# Nanobody variants against the PLK4 cryptic polo box

Target, cryptic polo box 1 (CPB1) of the Drosophila melanogaster kinase PLK4: EDRISVPPLNTKRLLPTRYKTKNAIMSILRNGEVVLEFLKFRPTYNEDRINDICRISDDGQRIIIYQPDPGRGLPVREQPPDLQIPSGDCVYNYDNLPSKHWKKYIYGARFVGLVKSK

Starting binder, a 123-residue nanobody (VHH): QLQLQESGPGLVKPSETLSLTCTVSGGSISSSNTLWGWIRQPPGKGLEWIGDIYYRGSTDYNPSLENRVTISVDTSKNQFSLKLSSVTAADTAVYYCARINIEDLGDDDADVRGQGTLVTVSS

Co-folded model of the target and the binder:
Amino acid sequence: EDRISVPPLNTKRLLPTRYKTKNAIMSILRNGEVVLEFLKFRPTYNEDRINDICRISDDGQRIIIYQPDPGRGLPVREQPPDLQIPSGDCVYNYDNLPSKHWKKYIYGARFVGLVKSK
Amino acid sequence: QLQLQESGPGLVKPSETLSLTCTVSGGSISSSNTLWGWIRQPPGKGLEWIGDIYYRGSTDYNPSLENRVTISVDTSKNQFSLKLSSVTAADTAVYYCARINIEDLGDDDADVRGQGTLVTVSS
Repeated sequence: EDRISVPPLNTKRLLPTRYKTKNAIMSILRNGEVVLEFLKFRPTYNEDRINDICRISDDGQRIIIYQPDPGRGLPVREQPPDLQIPSGDCVYNYDNLPSKHWKKYIYGARFVGLVKSK
Repeated sequence: QLQLQESGPGLVKPSETLSLTCTVSGGSISSSNTLWGWIRQPPGKGLEWIGDIYYRGSTDYNPSLENRVTISVDTSKNQFSLKLSSVTAADTAVYYCARINIEDLGDDDADVRGQGTLVTVSS
């Protein structure tokens, strides 16, 4: 089994933060929500664009994963993009998150763990 | 290249403490944006996260195990360790140490894990 079982993440008592890496921008919002913006270089724009977004509630239980502008992506800004109203097939609970998305959850959980540890 | 190697006894008696050490080579354990973790896989079951440690000493543990788990780090030896107390047969598993570096998020090839060591809990 490729899936590593982790407990639901929790951002209780954590301050808002935003951390940019080569492949993603990770944020904890003031409301405690975790936002992962996965980057992809787009030759048409000659820059990295937001290709996928993973939003995780502060208690780790609700997950929304979507492509905000398929084919083009969104430009990187100082804050994560506002949530568009997603179709229902991109909203998951912790208990039913598909295996194909589980690594994104682990990245979120490990980001939160690192913030707690610093 | 960074490598992780588990070491410790492969056989532990019930009620005793399971103790493992992970030796890190090819890189420093004193690395920001990195967590040093333990995971395990009981026979025929999935992988379970046990906990991790930041090199300055902060730990985070799986709530299901936290009353029995201690993870520690020795930066001078480039090692971190796992102690799991009061073991039962349910703790029989292959145990892996792992590096989780947040800078490599999204890069599956950068995930680093030891080869694993079987620990059997038996009389």

The site centered on a helical stretch of the target from K103 to S117, along with K118, the strand and loop residues around Y19 and M26, and the N-terminal segment around I4 to P7. The nanobody's CDRs met the helix and the Y19 region, while its framework lay along the N-terminal segment, with binder L47 and W49 forming backbone hydrogen bonds to target S5.

Every structure and binding outcome here was predicted by computer, not measured. Numbering is sequential along each chain, with no antibody scheme. All edits were to the binder, and each mutant was built on and compared with the current lead, initially the starting sequence.

## The CDRs around the target helix

The first mutant combined Y54N in CDR2 with D111P in CDR3, and predicted binding was probably weaker. Y54 had rested against target L114, S117 and K118, whereas the smaller asparagine reached only S117, hydrogen bonding to its backbone. Binder position 111 had no consistent contact either way. Lost aromatic surface is a plausible cause, but the proline's effect could not be separated from it.

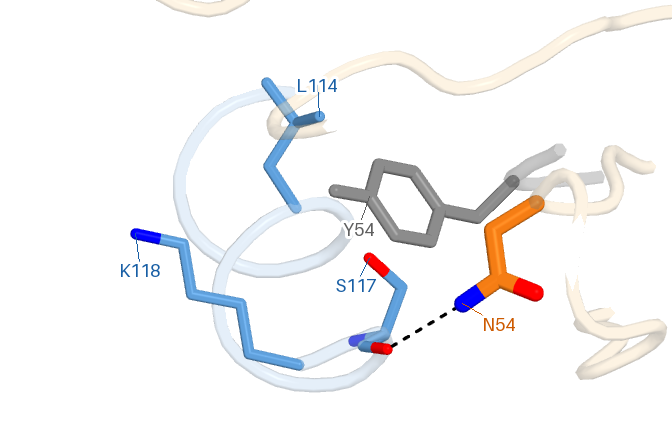
Y54N beside target L114, S117 and K118, with the old side chain in gray, the new one in orange and target residues in blue. Dashes in these pictures mark polar contacts in a single prediction; a bond that most other predictions lack is treated as absent in the text.

With D109P in CDR3, predicted affinity fell sharply. The aspartate had no lasting contact with the target, yet the mutant could not be placed reliably. The contacts do not explain this, although proline may have restricted the shape of this version of the loop.

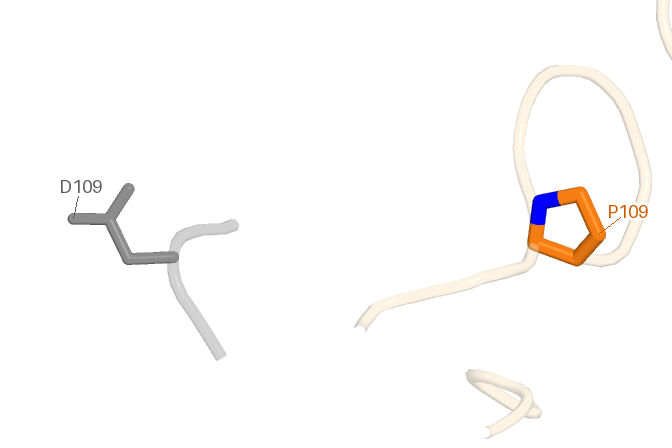
D109P, with the old binder overlaid on the new pose and no target residue close enough to draw.

S58L in CDR2 made predicted binding much weaker. The serine had sat against target S117, and with leucine no dependable binding arrangement emerged. This spot may have little room for a larger side chain.

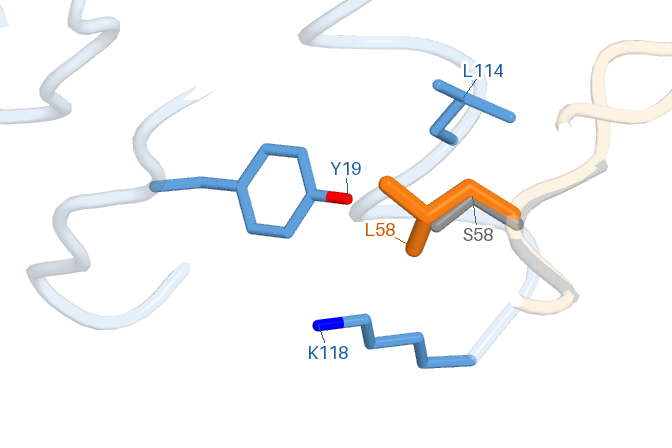
S58L with target Y19, L114 and K118, the old binder superimposed on the new pose.

D52W, also in CDR2, reduced predicted binding. Tryptophan reached target R110 and G113, where aspartate had had no regular partner. In CDR3, however, binder I102 traded target M26 for R110, and binder E103 lost its hydrogen bond and packing with target Y19. The bulky ring may have gained its contacts by displacing a neighboring loop.

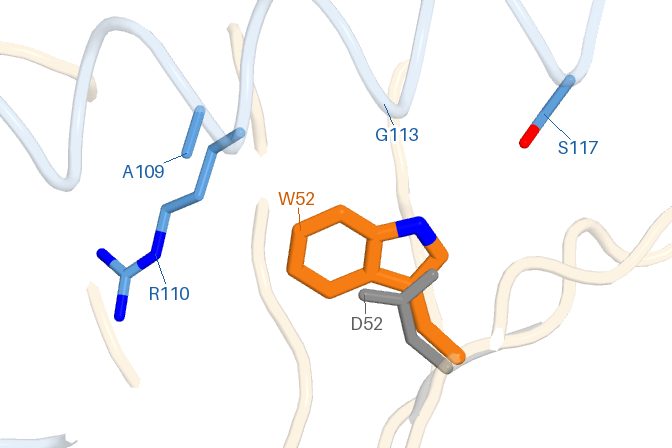
D52W with target A109, R110, G113 and S117.

Predicted affinity decreased greatly with L105E in CDR3. Leucine had lain against target M26 and Y107, and the glutamate mutant had no convincing bound structure. A carboxylate is costly to strip of water, which probably makes it a poor match for this hydrophobic patch.

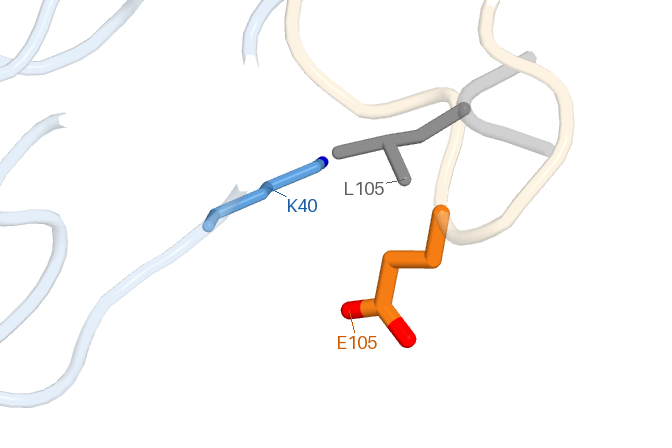
L105E with target K40, the old binder overlaid on the new pose.

T34L in CDR1 was expected to hurt badly. Threonine had only grazed target L114, and leucine found no stable contact. Although a few contacts appeared elsewhere, neighboring binder N33 lost both target L114 and its hydrogen bond to K118, suggesting that position 34 helps to set CDR1 in place.

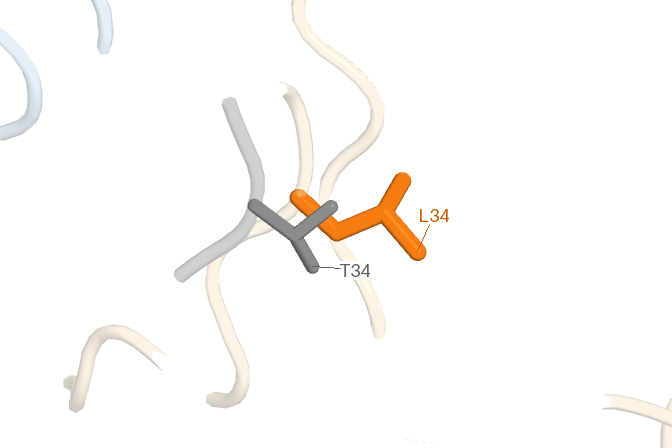
T34L, with no target residue near enough to show.

A110F in CDR3 improved predicted binding. Alanine had made no sustained contact, while the phenyl ring lay against target Y107 and R110. Binder D60 also gained a salt bridge to target R110, and binder N62 met target P7. The ring probably covered unused surface, since both a tyrosine and the long arm of an arginine make good partners for an aromatic. This mutant replaced the starting sequence as the current lead.

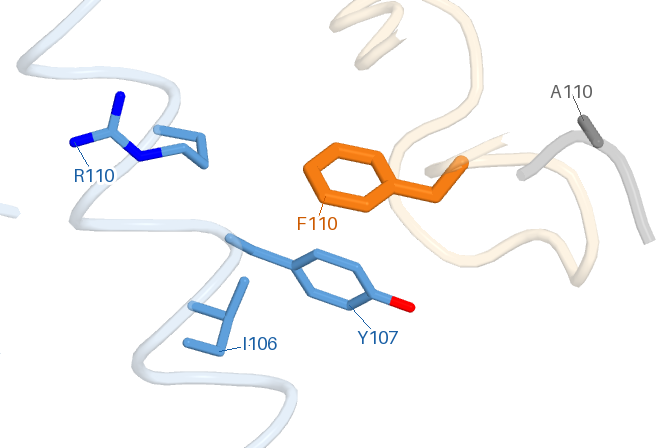
A110F with target I106, Y107 and R110, the old binder superimposed on the new pose.

## The helix from R110 to S117 and its surroundings

On that background, L35Y in CDR1 greatly reduced predicted binding. Leucine had made a nonpolar contact with target L114, and with tyrosine the binder's placement became uncertain. A long, rigid ring with a polar tip may not fit so close to the helix.

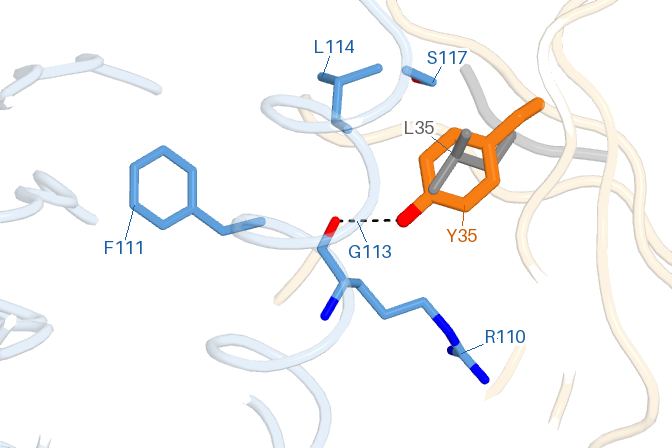
L35Y with target R110, F111, G113, L114 and S117.

Predicted affinity fell slightly with N101R in CDR3. Neither side chain engaged the target consistently, but adjacent binder I102 lost target F111, and binder N62 lost target P7. The small cost was presumably indirect.

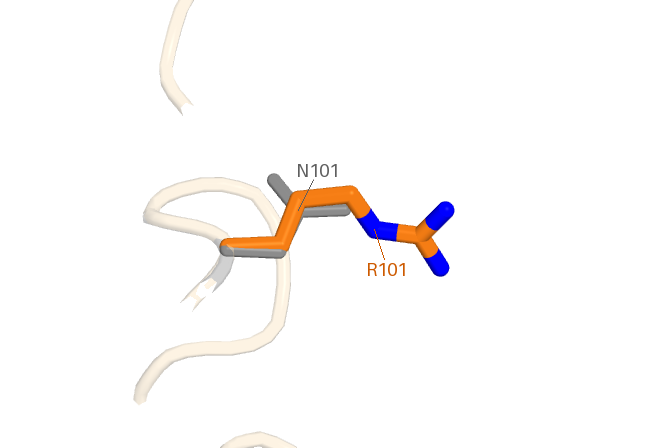
N101R, with no target residue within drawing range.

R56S in CDR2 left predicted binding essentially unchanged. Arginine had held no steady partner, and serine merely brushed target S117. Gains elsewhere, including a salt bridge from binder D109 to target K103, brought no clear benefit, and the current lead kept R56.

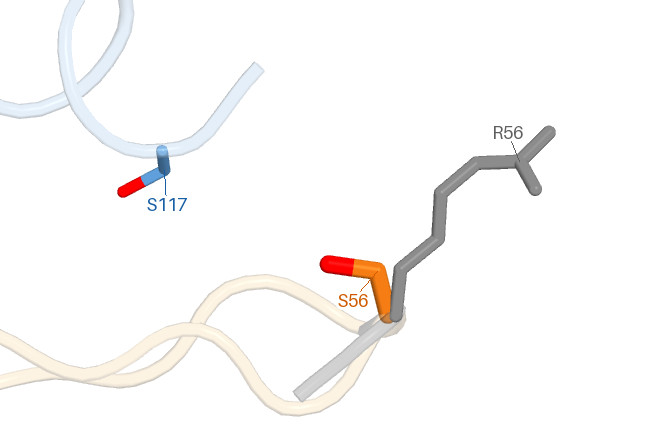
R56S beside target S117.

With S58H in CDR2, predicted affinity decreased. Histidine kept the contact with target S117, added a hydrogen bond to it and reached target K116. CDR3 gained hydrogen bonds too, but binder L105 lost target M26 and binder F110 lost target Y107. The new polar contacts may not have repaid that packing. Together with S58L, this suggests that a small residue suits position 58.

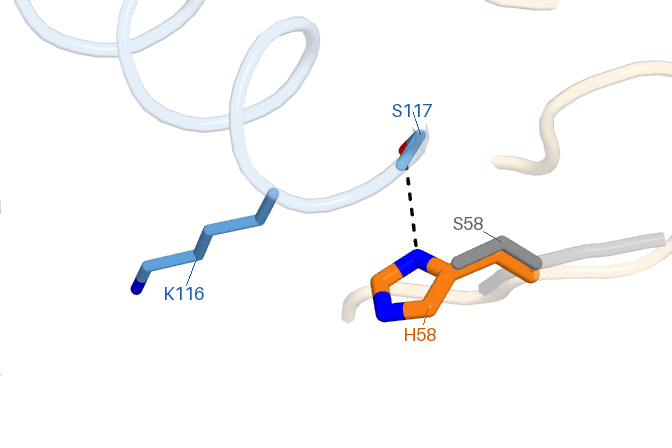
S58H with target K116 and S117.

D60Y in CDR2 gave far weaker predicted binding. The salt bridge to target R110 gave way to glancing contacts with target P7, P8, L9 and G113. In the binder framework, I39 and L47 both lost target I4, and L47 lost its backbone hydrogen bond to target S5. Despite some gains elsewhere, the edit seems to have disrupted both a charge pair and the hold on the N-terminal segment.

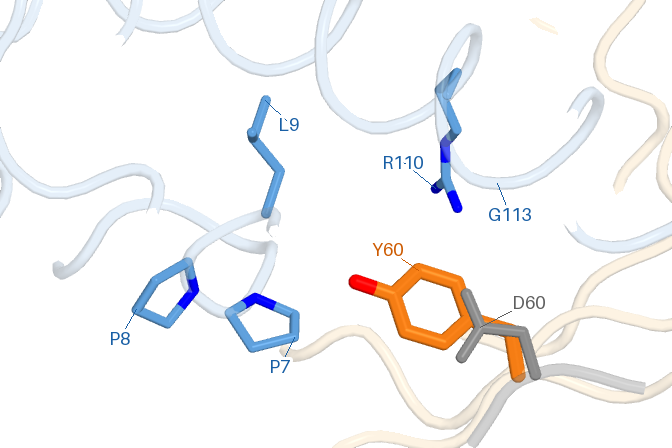
D60Y with target P7, P8, L9, R110 and G113.

## CDR3 and the surface around target M26, K103 and Y107

Predicted affinity rose with L105I in CDR3. Isoleucine touched the same target residues as leucine, M26 and Y107, while binder N62 lost target P7, so the contacts alone do not explain the gain. Branching nearer the backbone may have fitted the patch better while preserving the hydrophobic character that glutamate lacked. L105I joined A110F in the current lead.

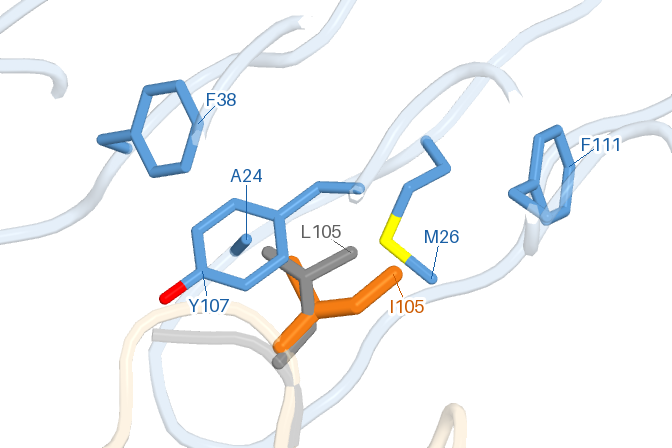
L105I with target A24, M26, F38, Y107 and F111.

The CDR3 pair I102F and D109P increased predicted affinity slightly. F102 kept isoleucine's contacts with target R110, F111 and L114, gave up Y19, and added M26 and Y107. P109 settled against target K103, I106 and Y107, where aspartate had made no lasting contact. Binder I105, meanwhile, lost target M26.

Both edits were carried into the current lead, and neither can take the credit alone. D109P by itself had sharply reduced predicted binding in the starting sequence, so its effect probably depended on the surrounding loop, which now differed at positions 102, 105 and 110.

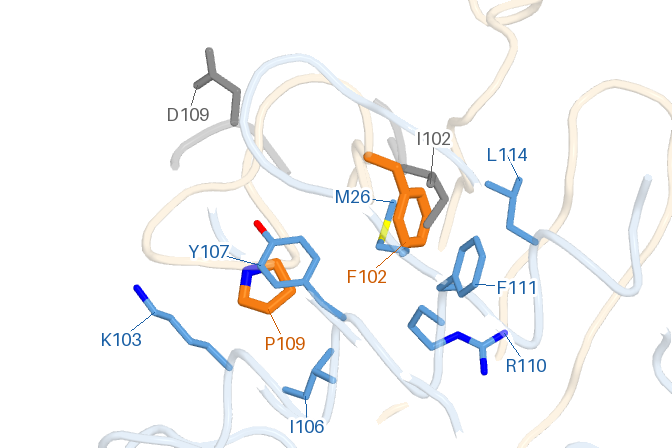
I102F and D109P with target M26, K103, I106, Y107, R110, F111 and L114.

D107E in CDR3 made little difference to predicted affinity. Both acids formed a salt bridge with target K103, whose flexible side chain could presumably accommodate either length. D107 was retained.

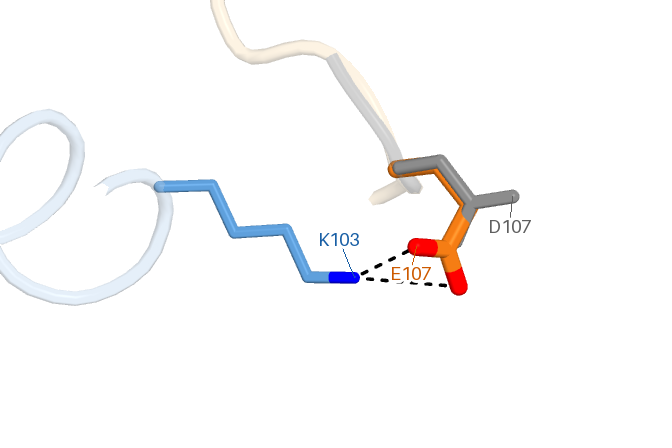
D107E beside target K103.

## CDR1 and the surface around target L114

Predicted binding stayed about level with N33Y in CDR1. Asparagine had hydrogen bonded to target Y19 and K118, whereas tyrosine leaned against both and against L114. Elsewhere, binder Y54 gained a hydrogen bond to target K118, while binder E103 lost one to target Y19. These and other exchanges apparently balanced out, and the edit was not kept.

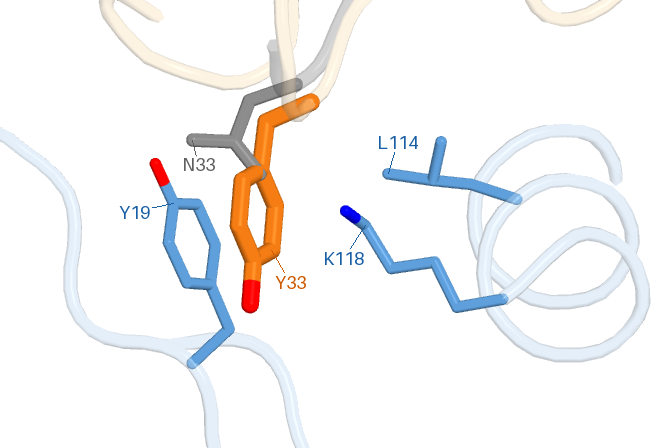
N33Y with target Y19, L114 and K118.

L35F in CDR1 weakened predicted binding. Leucine had touched target R110 and L114, while phenylalanine sat farther along the helix, on G113, L114 and S117. Binder N33 lost its packing with target Y19 and its hydrogen bond to K118, and binder Y54 lost target S117. As with L35Y, a ring here may have crowded the interface.

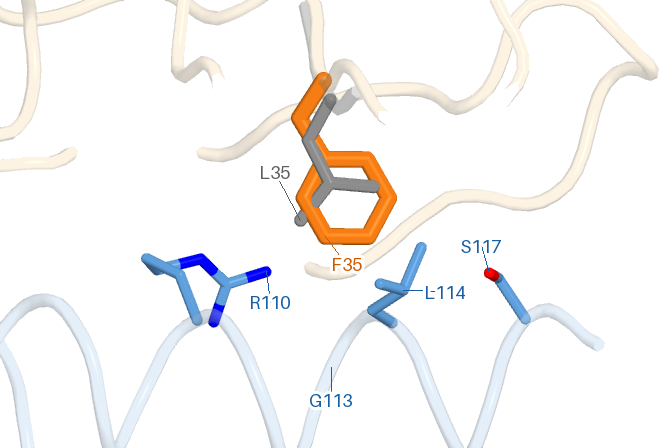
L35F with target R110, G113, L114 and S117.

## The whole interface

The best design carried I102F, L105I, D109P and A110F, all in CDR3, and its predicted binding was far stronger than that of the starting sequence.

Its sequence: QLQLQESGPGLVKPSETLSLTCTVSGGSISSSNTLWGWIRQPPGKGLEWIGDIYYRGSTDYNPSLENRVTISVDTSKNQFSLKLSSVTAADTAVYYCARINFEDIGDDPFDVRGQGTLVTVSS

In this confidently modelled complex, some contacts differed from those seen when the edits first entered. Binder I105 lay against target A24, F38 and Y107, and binder F110 against target I4 and I106. Binder D52 and D60 both formed salt bridges with target R110.

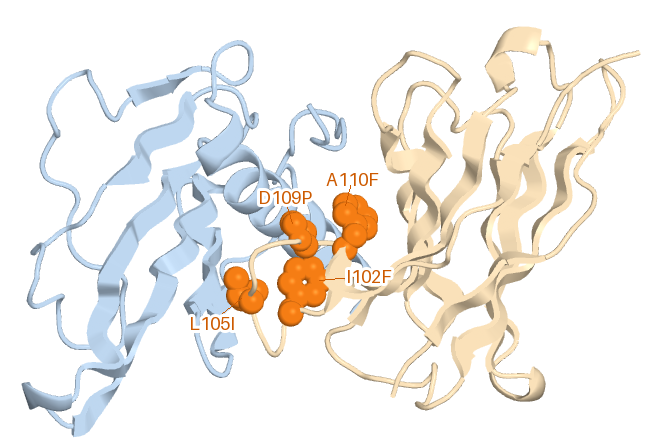
The final complex, with the target in pale blue, the binder in pale orange and side chains that differ from the start as orange spheres.

Against this target, the predictions favor a CDR3 that covers the helix and adjoining strands with hydrophobic side chains: isoleucine at binder position 105, phenylalanine at 110 and, on that background, phenylalanine at 102 together with proline at 109. Around this core, they favor acids at binder 52 and 60 facing target R110, and either aspartate or glutamate at binder 107 facing target K103.

Near the end of the helix, the preferred binder residues are leucine at 35, threonine at 34, a small serine at 58 and probably tyrosine at 54, while position 33 accepts asparagine or tyrosine. The models also favor keeping binder I39, L47 and W49 against the target's N-terminal segment. They argue against a negative charge at binder 105, aromatic rings at 35, 52 or 60, and extra bulk at 34 or 58, even where a larger side chain makes new contacts of its own.